User: Which surface does this nanobody cover on its target, a PPOX class F420-dependent oxidoreductase from Actinomycetes?

Target: MADNEKGAGPAPRILADDELTRLLGDQQFGALATVKRSGHPHLSTVLYHWEPRERIVRISTTADRLKARHVRANPRVALHVNGPDVWSFAVAEGDAEVSEETTEPGDAIGRELLALTPGFEDPAEEAAFLRQLVDERRVVIRLHVSRLYGTALDISAQA

Starting nanobody: QVQLQESGGGLVQPGGSLRLSCAASGFTDTILGYGWFRQAPGKEREFVAASDLILGFTNYADSVKGRFTISTDNAKNTVYLQMNSLNSGDTAVYYCAASTTFYVGAKRLAQSAYWGQGTQVTVSS

Here is the predicted structure of the unmutated complex.
């Protein structure tokens, strides 16, 4: 809803693509919206990774978690990410898919899941992590982003 | 003030068990993971176990695998270390660690953690 009050405060600024991609790259957590069988949205806090060149959001989860089930049933999803304060946000919207489970430590899916982390300096810890992904039946949700949008309010001395 | 308070240490016979607890208080940011480290006299502090709450990754030092279990009670902001089949090599001061920064692995946890004061575990022959 547009704010028509002149002089009351700044109107929302529509963020440009480079601002949106930077916001996504700077944050680590967001609210993933999926569609339930009922048609209502399901919201969950997720750790995500933003790949700006391919415009893909990746999320690690287990094969039987609700978010994976929702995506398999309806690929239309969105990720809402707050900026560093409450006055800005970005939304990544698109169609998502769920990968196959990782089944052997260090397989392609396991390495994709590992790449979502800061990485391990100790090879023994990395190997243990890759084994645990298999034991947990981990999958990747890949959100192929078709639309970015978001706004900010510049309420500090910049207004 | 951020505070981590360990308890449950003591004297135990070889082959015995102890359960350590560490209660976290005063944190304004969400705790993203816990760990246990130990330091024997004359040695450097070494990693024992860690559990991250975001990825659910749990890992153990080779010397304690199969004998120790880390667990958490997030409602109480508490981490536990169940220590079974104790031997003299387990004698040390045990330190609780908690991090509000996303990390993986023992080294990154140690770099970002808040620390408790330690609790003594002594395994007598």
């Amino acid at each position: 809803m547009a704010d028509n009050e002149k002089g009351a405060g700044p109107a929302p600024r529509i963020l440009a693509d480079d601002e949106l991609t930077r916001l996504l790259g700077d944050q680590q957590f967001g609210a993933l919206a999926t569609v339930k069988r009922s048609g209502h949205p399901h919201l969950s806090t997720v750790l995500y990774h933003w790949e700006p060149r391919e415009r893909i959001v990746r999320i690690s989860t287990t094969a039987d978690r609700l978010k994976a089930r929702h995506v398999r049933a309806n690929p239309r999803v969105a990720l809402h990410v707050n900026g560093p304060d409450v006055w800005s946000f970005a939304v990544a919207e698109g169609d998502a898919e769920v990968s196959e489970e990782t089944t052997e430590p260090g397989d392609a899916i396991g390495r994709e899941l590992l790449a979502l982390t800061p990485g391990f300096e100790d090879p023994a810890e990395e190997a243990a992590f890759l084994r645990q992904l298999v034991d947990e039946r981990r999958v990747v949700i890949r959100l192929h982003v078709s639309r970015l949008y978001g706004t900010a309010l510049d309420i500090s001395a910049q207004a | 003030q951020v505070q981590l308070q360990e308890s449950g240490g003591g004297l135990v016979q070889p082959g015995g068990s102890l359960r350590l607890s560490c209660a976290a208080s005063g944190f304004t940011d969400t705790i993203l993971g816990y760990g246990w480290f130990r330091q024997a006299p004359g040695k450097e502090r070494e990693f024992v176990a860690a559990s991250d709450l975001i990825l659910g990754f749990t890992n153990y030092a080779d010397s304690v695998k199969g004998r120790f279990t880390i667990s958490t009670d997030n409602a109480k902001n508490t981490v536990y270390l169940q220590m079974n089949s104790l031997n003299s090599g387990d004698t040390a001061v045990y330190y609780c660690a908690a991090s509000t920064t996303f990390y993986v692995g023992a080294k990154r946890l140690a770099q970002s953690a808040y620390w408790g004061q330690g609790t003594q575990v002594t395994v007598s022959s």

Model: Its CDR2 and CDR3 loops cover the target's loop from T117 to E121, the helix carrying E125, F129 and Q132, and strand residues F29, L47 and R138. Numbering is sequential along each chain, with no antibody scheme. All structures and binding effects here come from computation rather than measurement.

User: Call the best design so far the parent, replaced only when beaten. Binder F57 rests against target F120, A128, F129 and Q132. Does F to Y at position 57 reduce the predicted hold?

Model: Yes, the predicted hold is reduced, and no reliable pose emerges. The added hydroxyl may suit this largely nonpolar site poorly.

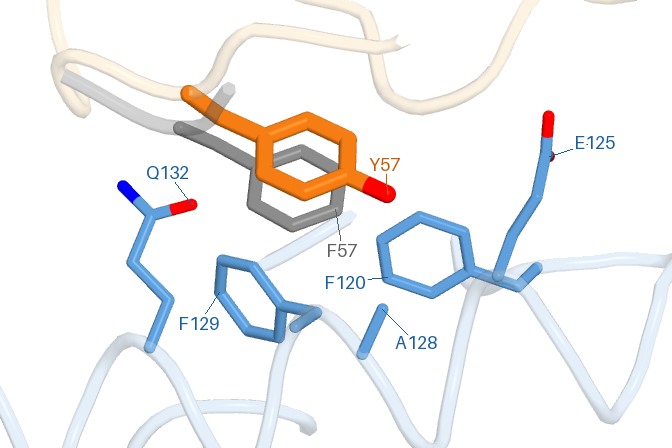
F to Y at 57 near target F120, A128, F129 and Q132, with the old side chain gray, the new orange and target residues blue. Throughout, dashed lines are the polar contacts of just the one model drawn; some don't hold up in repeat predictions, and the text doesn't count them.

User: Binder G105 grazes target F120 and E125. Is G to S at position 105 bad news for binding?

Model: Yes, it is predicted to be. The binder cannot be placed with confidence. Perhaps the loop needs glycine's small size or backbone freedom.

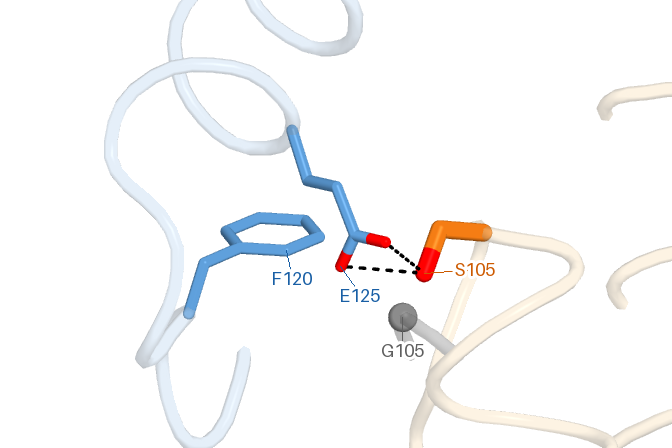
G to S at 105, with target F120 and E125.

User: Binder N59 hydrogen-bonds to target E125, while Q111 has no lasting contact. With N to L at position 59 and Q to R at position 111, would binding suffer?

Model: No, modelled binding improves, and this design becomes the parent. L59 lies against E125, and R111 forms a salt bridge with target E121. Binder K107 loses its own bridge to E121, and V104 loses target T117 and G119. The new packing or charge pairing could outweigh those losses, but neither mutation is tested alone.

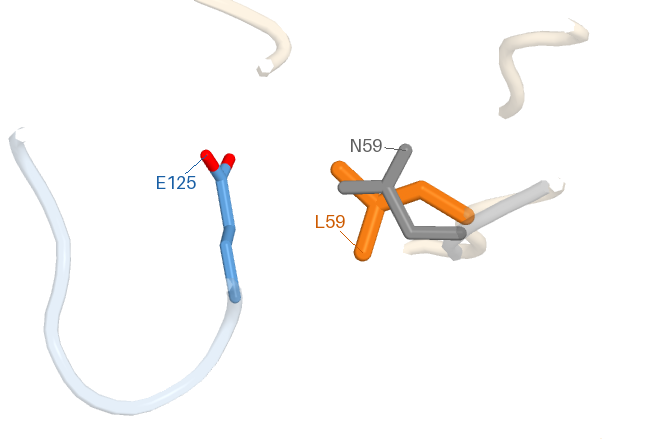
N to L at 59, with target E125.

User: Binder R108 hydrogen-bonds to the target's G119 backbone, and R111 pairs with E121. Do R to I at position 108 and R to M at position 111 undermine what the parent does well?

Model: Yes, they severely undermine predicted binding, leaving no trustworthy pose. These nonpolar side chains cannot supply the same hydrogen bond or salt bridge, and either loss may matter.

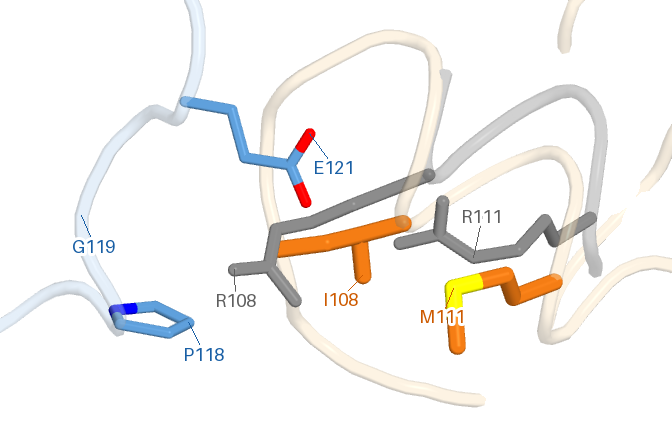
R to I at 108 and R to M at 111, with target P118, G119 and E121.

User: In this parent, L55 touches target T117, and F102 touches target L47 and P118. True or false: L to K at position 55 with F to L at position 102 boosts predicted affinity.

Model: False; predicted affinity goes down. K55 keeps T117 and adds target F129, and binder L32 meets target F29, but L102 trades its partners for Q28. Losing the ring's packing or placing a charge beside F129 could be responsible.

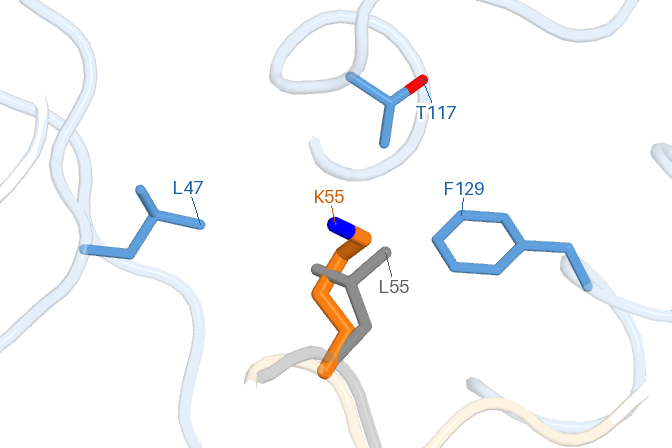
L to K at 55, with target L47, T117 and F129.

User: Binder A106 hydrogen-bonds through its backbone to target E125. Is the design with A to S at position 106 worse at binding than the parent?

Model: No, it is predicted to be better, and S106 carries forward. The backbone bond stays, and the hydroxyl adds its own bond to E125, probably securing the loop against the helix. Binder V104 also regains target T117.

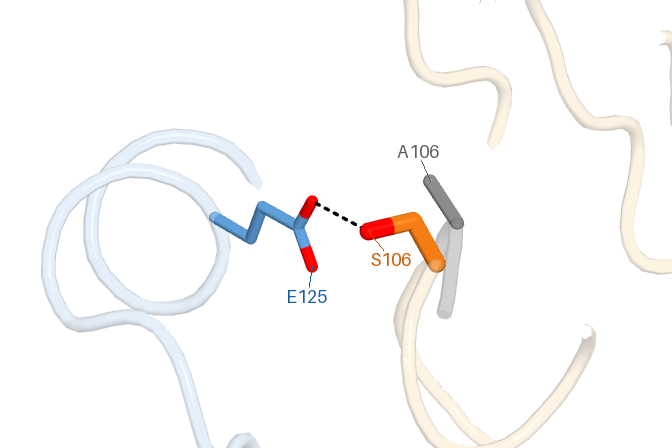
A to S at 106, with target E125.

User: Binder F57 sits between target F120 and the helix, while R108 leans on target P118 and bonds to the P118 and G119 backbone. Do F to S at position 57 and R to K at position 108 loosen the hold?

Model: Yes, the computed hold is far weaker, with no dependable pose. Serine removes the ring, and lysine keeps arginine's charge without its branched hydrogen-bonding group. Either could contribute.

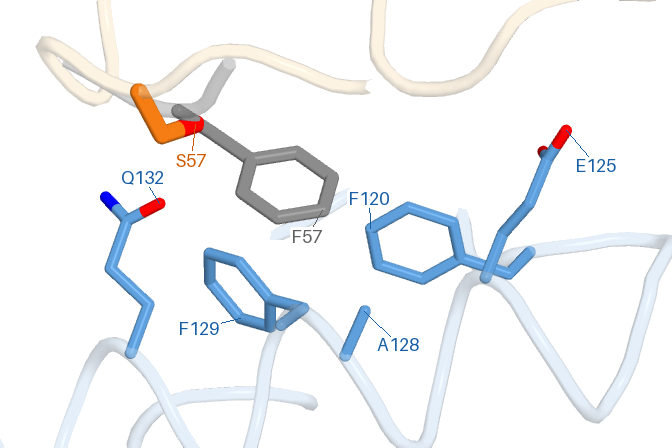
F to S at 57, laid onto the earlier design's pose, with target F120, A128, F129 and Q132.

User: Binder L55 now touches target F129, as does F57. Do L to I at position 55 and F to W at position 57 undermine the parent?

Model: Yes, predicted binding weakens. I55 keeps F129 and makes a backbone hydrogen bond to target R138, but W57 retains only F129, losing F120, A128 and Q132. Binder F102 also loses a contact with target Q28. Tryptophan may be too bulky, though its effect is not isolated.

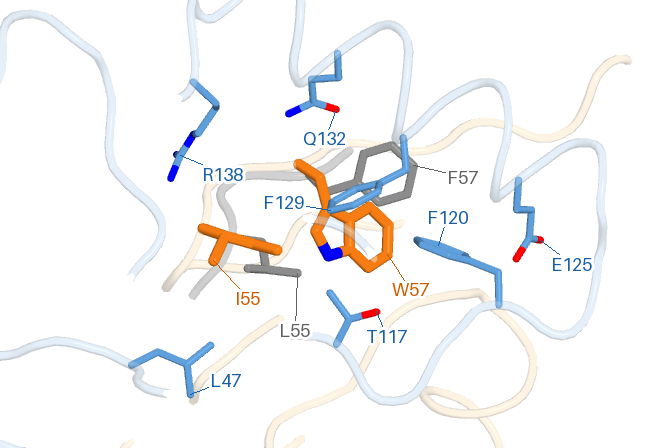
F to W at 57 and L to I at 55, with target F120, F129, Q132 and R138.

User: Binder S106 bonds to target E125 through both backbone and side chain. With S to L at position 106, would binding suffer?

Model: Yes, modelled binding suffers greatly, and the pose is uncertain. Alanine also lacks the hydroxyl yet keeps the backbone bond, so leucine's bulk is probably part of the problem.

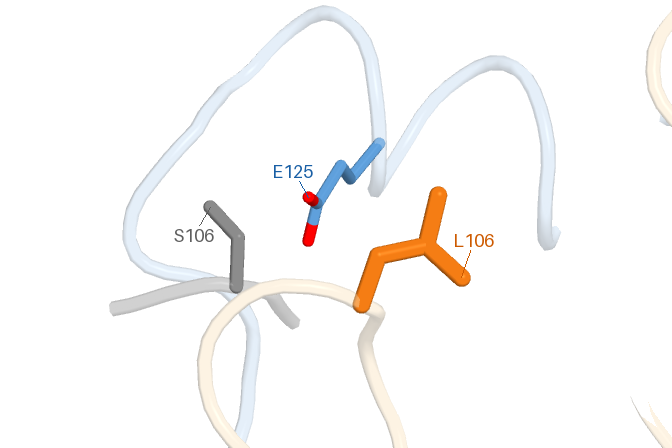
S to L at 106, with target E125.

User: Binder V104 lies along target T117, P118, G119 and F120. Is V to L at position 104 a setback for the parent?

Model: No, it builds on the parent's predicted binding and is kept. L104 retains T117 and F120, gives up P118 and G119, and reaches target F129. The longer side chain seems to fill the nonpolar space between loop and helix better, although binder F102 loses contact with target Q28.

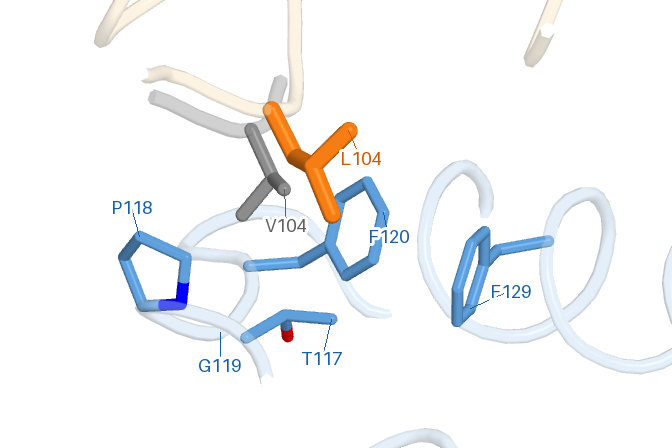
V to L at 104, with target T117 through F120 and F129.

User: Binder G105 skims target F120 and E125, and R108 holds the target backbone at P118 and G119. True or false: G to R at position 105 with R to L at position 108 raises predicted affinity.

Model: False; predicted affinity drops sharply, and no convincing pose appears. Arginine may crowd the space at 105, as serine might, while leucine cannot make the side-chain hydrogen bonds at 108. Their separate costs are unknown.

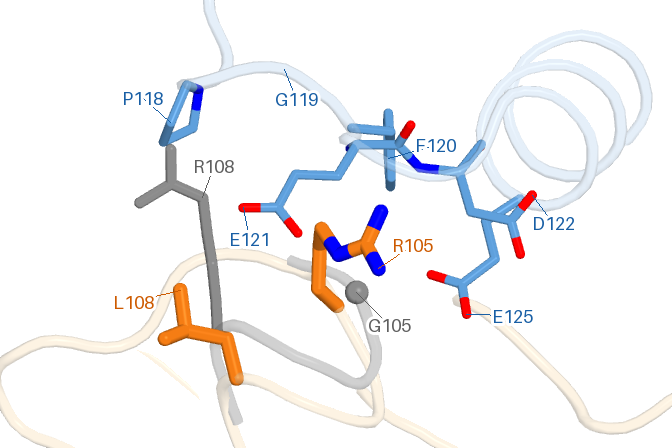
G to R at 105 and R to L at 108, with target P118 through D122 and E125.

User: Binder L59 rests on target E125. Does the design with L to Y at position 59 bind worse than the parent?

Model: Yes, it is predicted to. Y59 still touches E125, but binder I54 loses target L47, and L55 loses its backbone bond to target R138. The larger ring may shift CDR2.

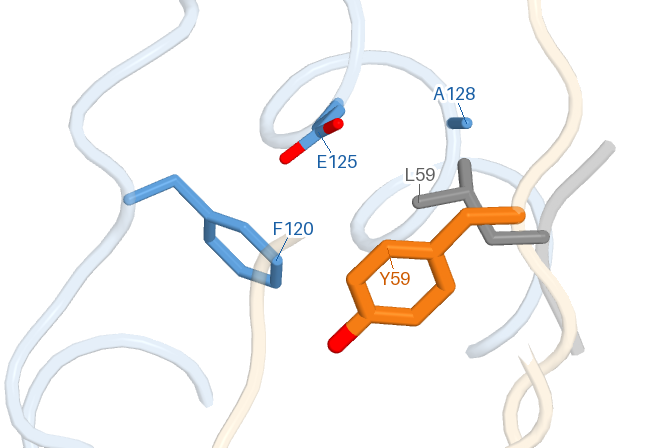
L to Y at 59, with target F120, E125 and A128.

User: Binder L55 contacts target F129 and has that backbone bond to R138. Does L to F at position 55 reduce the hold?

Model: No, the computed hold is about the same, so leucine stays. F55 keeps both interactions and adds target S60, T117 and L133. The contacts do not explain why this brings no gain.

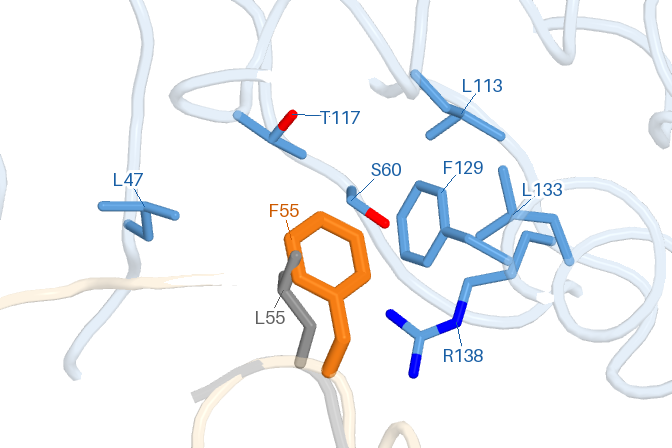
L to F at 55, with target S60, T117, F129, L133 and R138.

User: Binder F57 still nestles among target F120, A128, F129 and Q132. Is F to K at position 57 bad news?

Model: Yes, very bad news for predicted binding, with no reliable placement. Lysine probably sacrifices the ring's packing while pushing a charge into nonpolar surroundings.

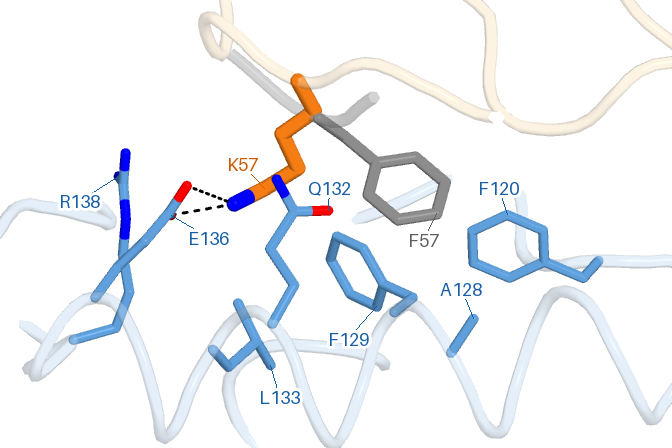
F to K at 57, with target F120, A128, F129 and Q132.

User: Binder Y103 has no consistent contact, while R108 touches target P118 and bonds to the P118 and G119 backbone. With Y to V at position 103 and R to Q at position 108, would binding suffer?

Model: No, binding is expected to improve, and both mutations join the parent. V103 just brushes P118. Q108 gives up P118, keeps the G119 bond and lies against target E121. A positive charge at 108 therefore seems dispensable here, though the gain could come from either mutation.

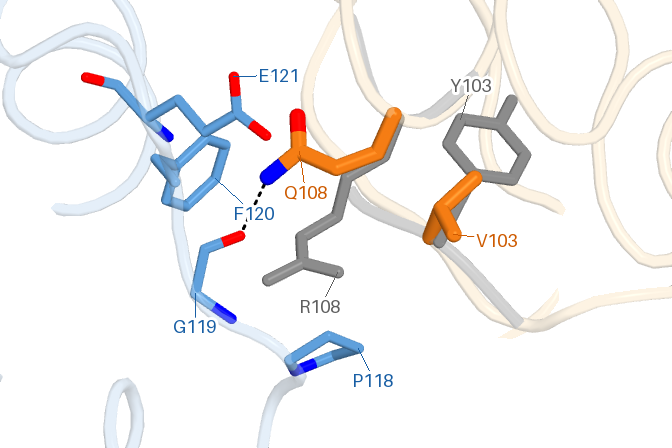
R to Q at 108 and Y to V at 103, with target P118 through E121.

User: Binder F102 spans target L47 and P118. Does F to I at position 102 undermine the parent?

Model: Yes, modelled binding weakens. I102 keeps only L47, while binder L55 loses target F129 and Q108 loses target E121. Leucine at 102 also misses P118, suggesting that the ring provides the necessary reach.

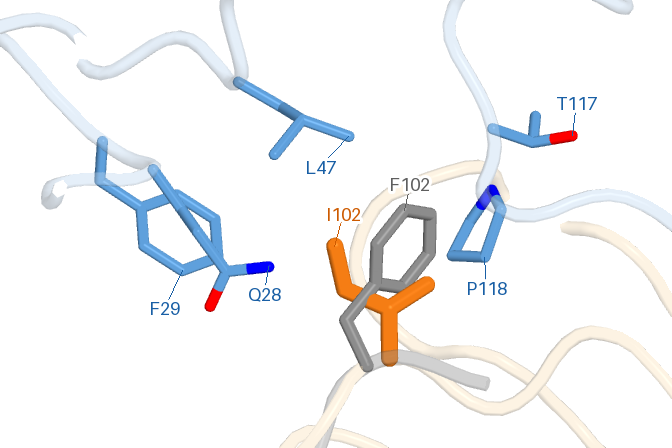
F to I at 102, with target Q28, L47 and P118.

User: Binder F57 still meets target F120, A128, F129 and Q132. True or false: in this parent, F to Y at position 57 boosts predicted affinity.

Model: False; predicted affinity falls again. Y57 gains a hydrogen bond to the F129 backbone but loses A128, and binder G56 and T58 lose their backbone bonds to Q132. Accommodating the hydroxyl may pull CDR2 out of position.

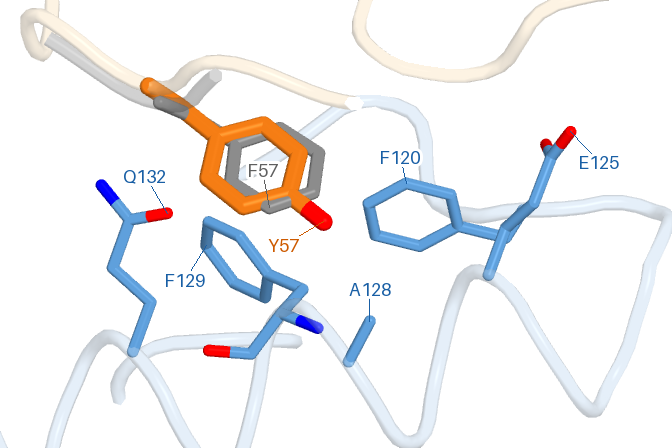
F to Y at 57, with target F120, A128, F129 and Q132.

User: Binder T101 makes no steady contact. Is the design with T to K at position 101 worse at binding than the parent?

Model: No, their predicted binding is comparable, and threonine stays. K101 finds no lasting partner either, which probably explains the tolerance.

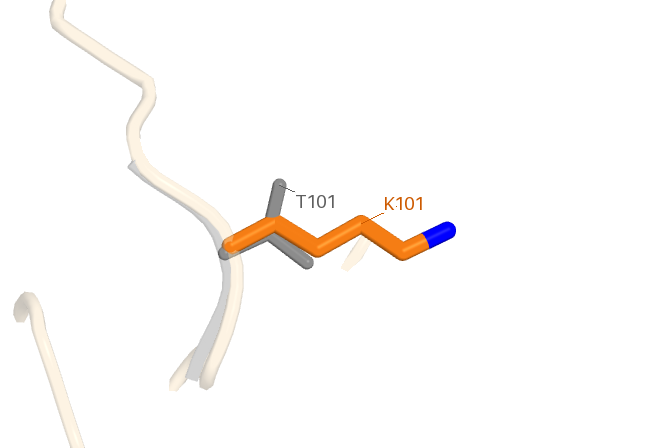
T to K at 101, with no target residue close enough to draw.

User: Which design is best overall?

Model: The one carrying L59, V103, L104, S106, Q108 and R111. It is predicted to bind far better than the start, with moderate confidence in its interface.

Final nanobody: QVQLQESGGGLVQPGGSLRLSCAASGFTDTILGYGWFRQAPGKEREFVAASDLILGFTLYADSVKGRFTISTDNAKNTVYLQMNSLNSGDTAVYYCAASTTFVLGSKQLARSAYWGQGTQVTVSS

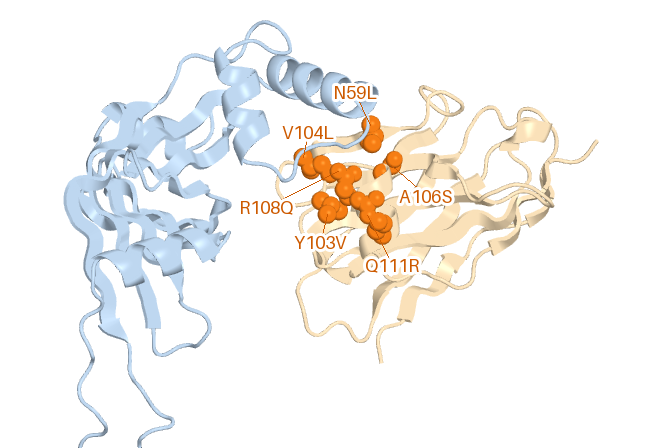
The final complex, with the target pale blue, the binder pale orange and side chains that differ from the start as orange spheres.

User: What does this target want from a binder?

Model: The predictions favor a nonpolar core, with binder F57 and L104 against target F120 and F129, and F102 spanning target L47 and P118. Binder I54 covers target F29 and L47, and position 55 accepts leucine or phenylalanine.

Around that core, they favor CDR2 backbone bonds to target Q132 and R138, and a small hydrogen-bond donor at 106 for target E125. L59 against E125, R111 pairing with E121 and Q108 bonding to G119 also fit, though each is supported only as part of a paired mutation.

They disfavor replacing F57, even with tyrosine, losing the ring at 102, adding a side chain at 105, and placing leucine at 106 or tyrosine at 59. Nonpolar residues at 108 also look unfavorable, although they appear only alongside other mutations.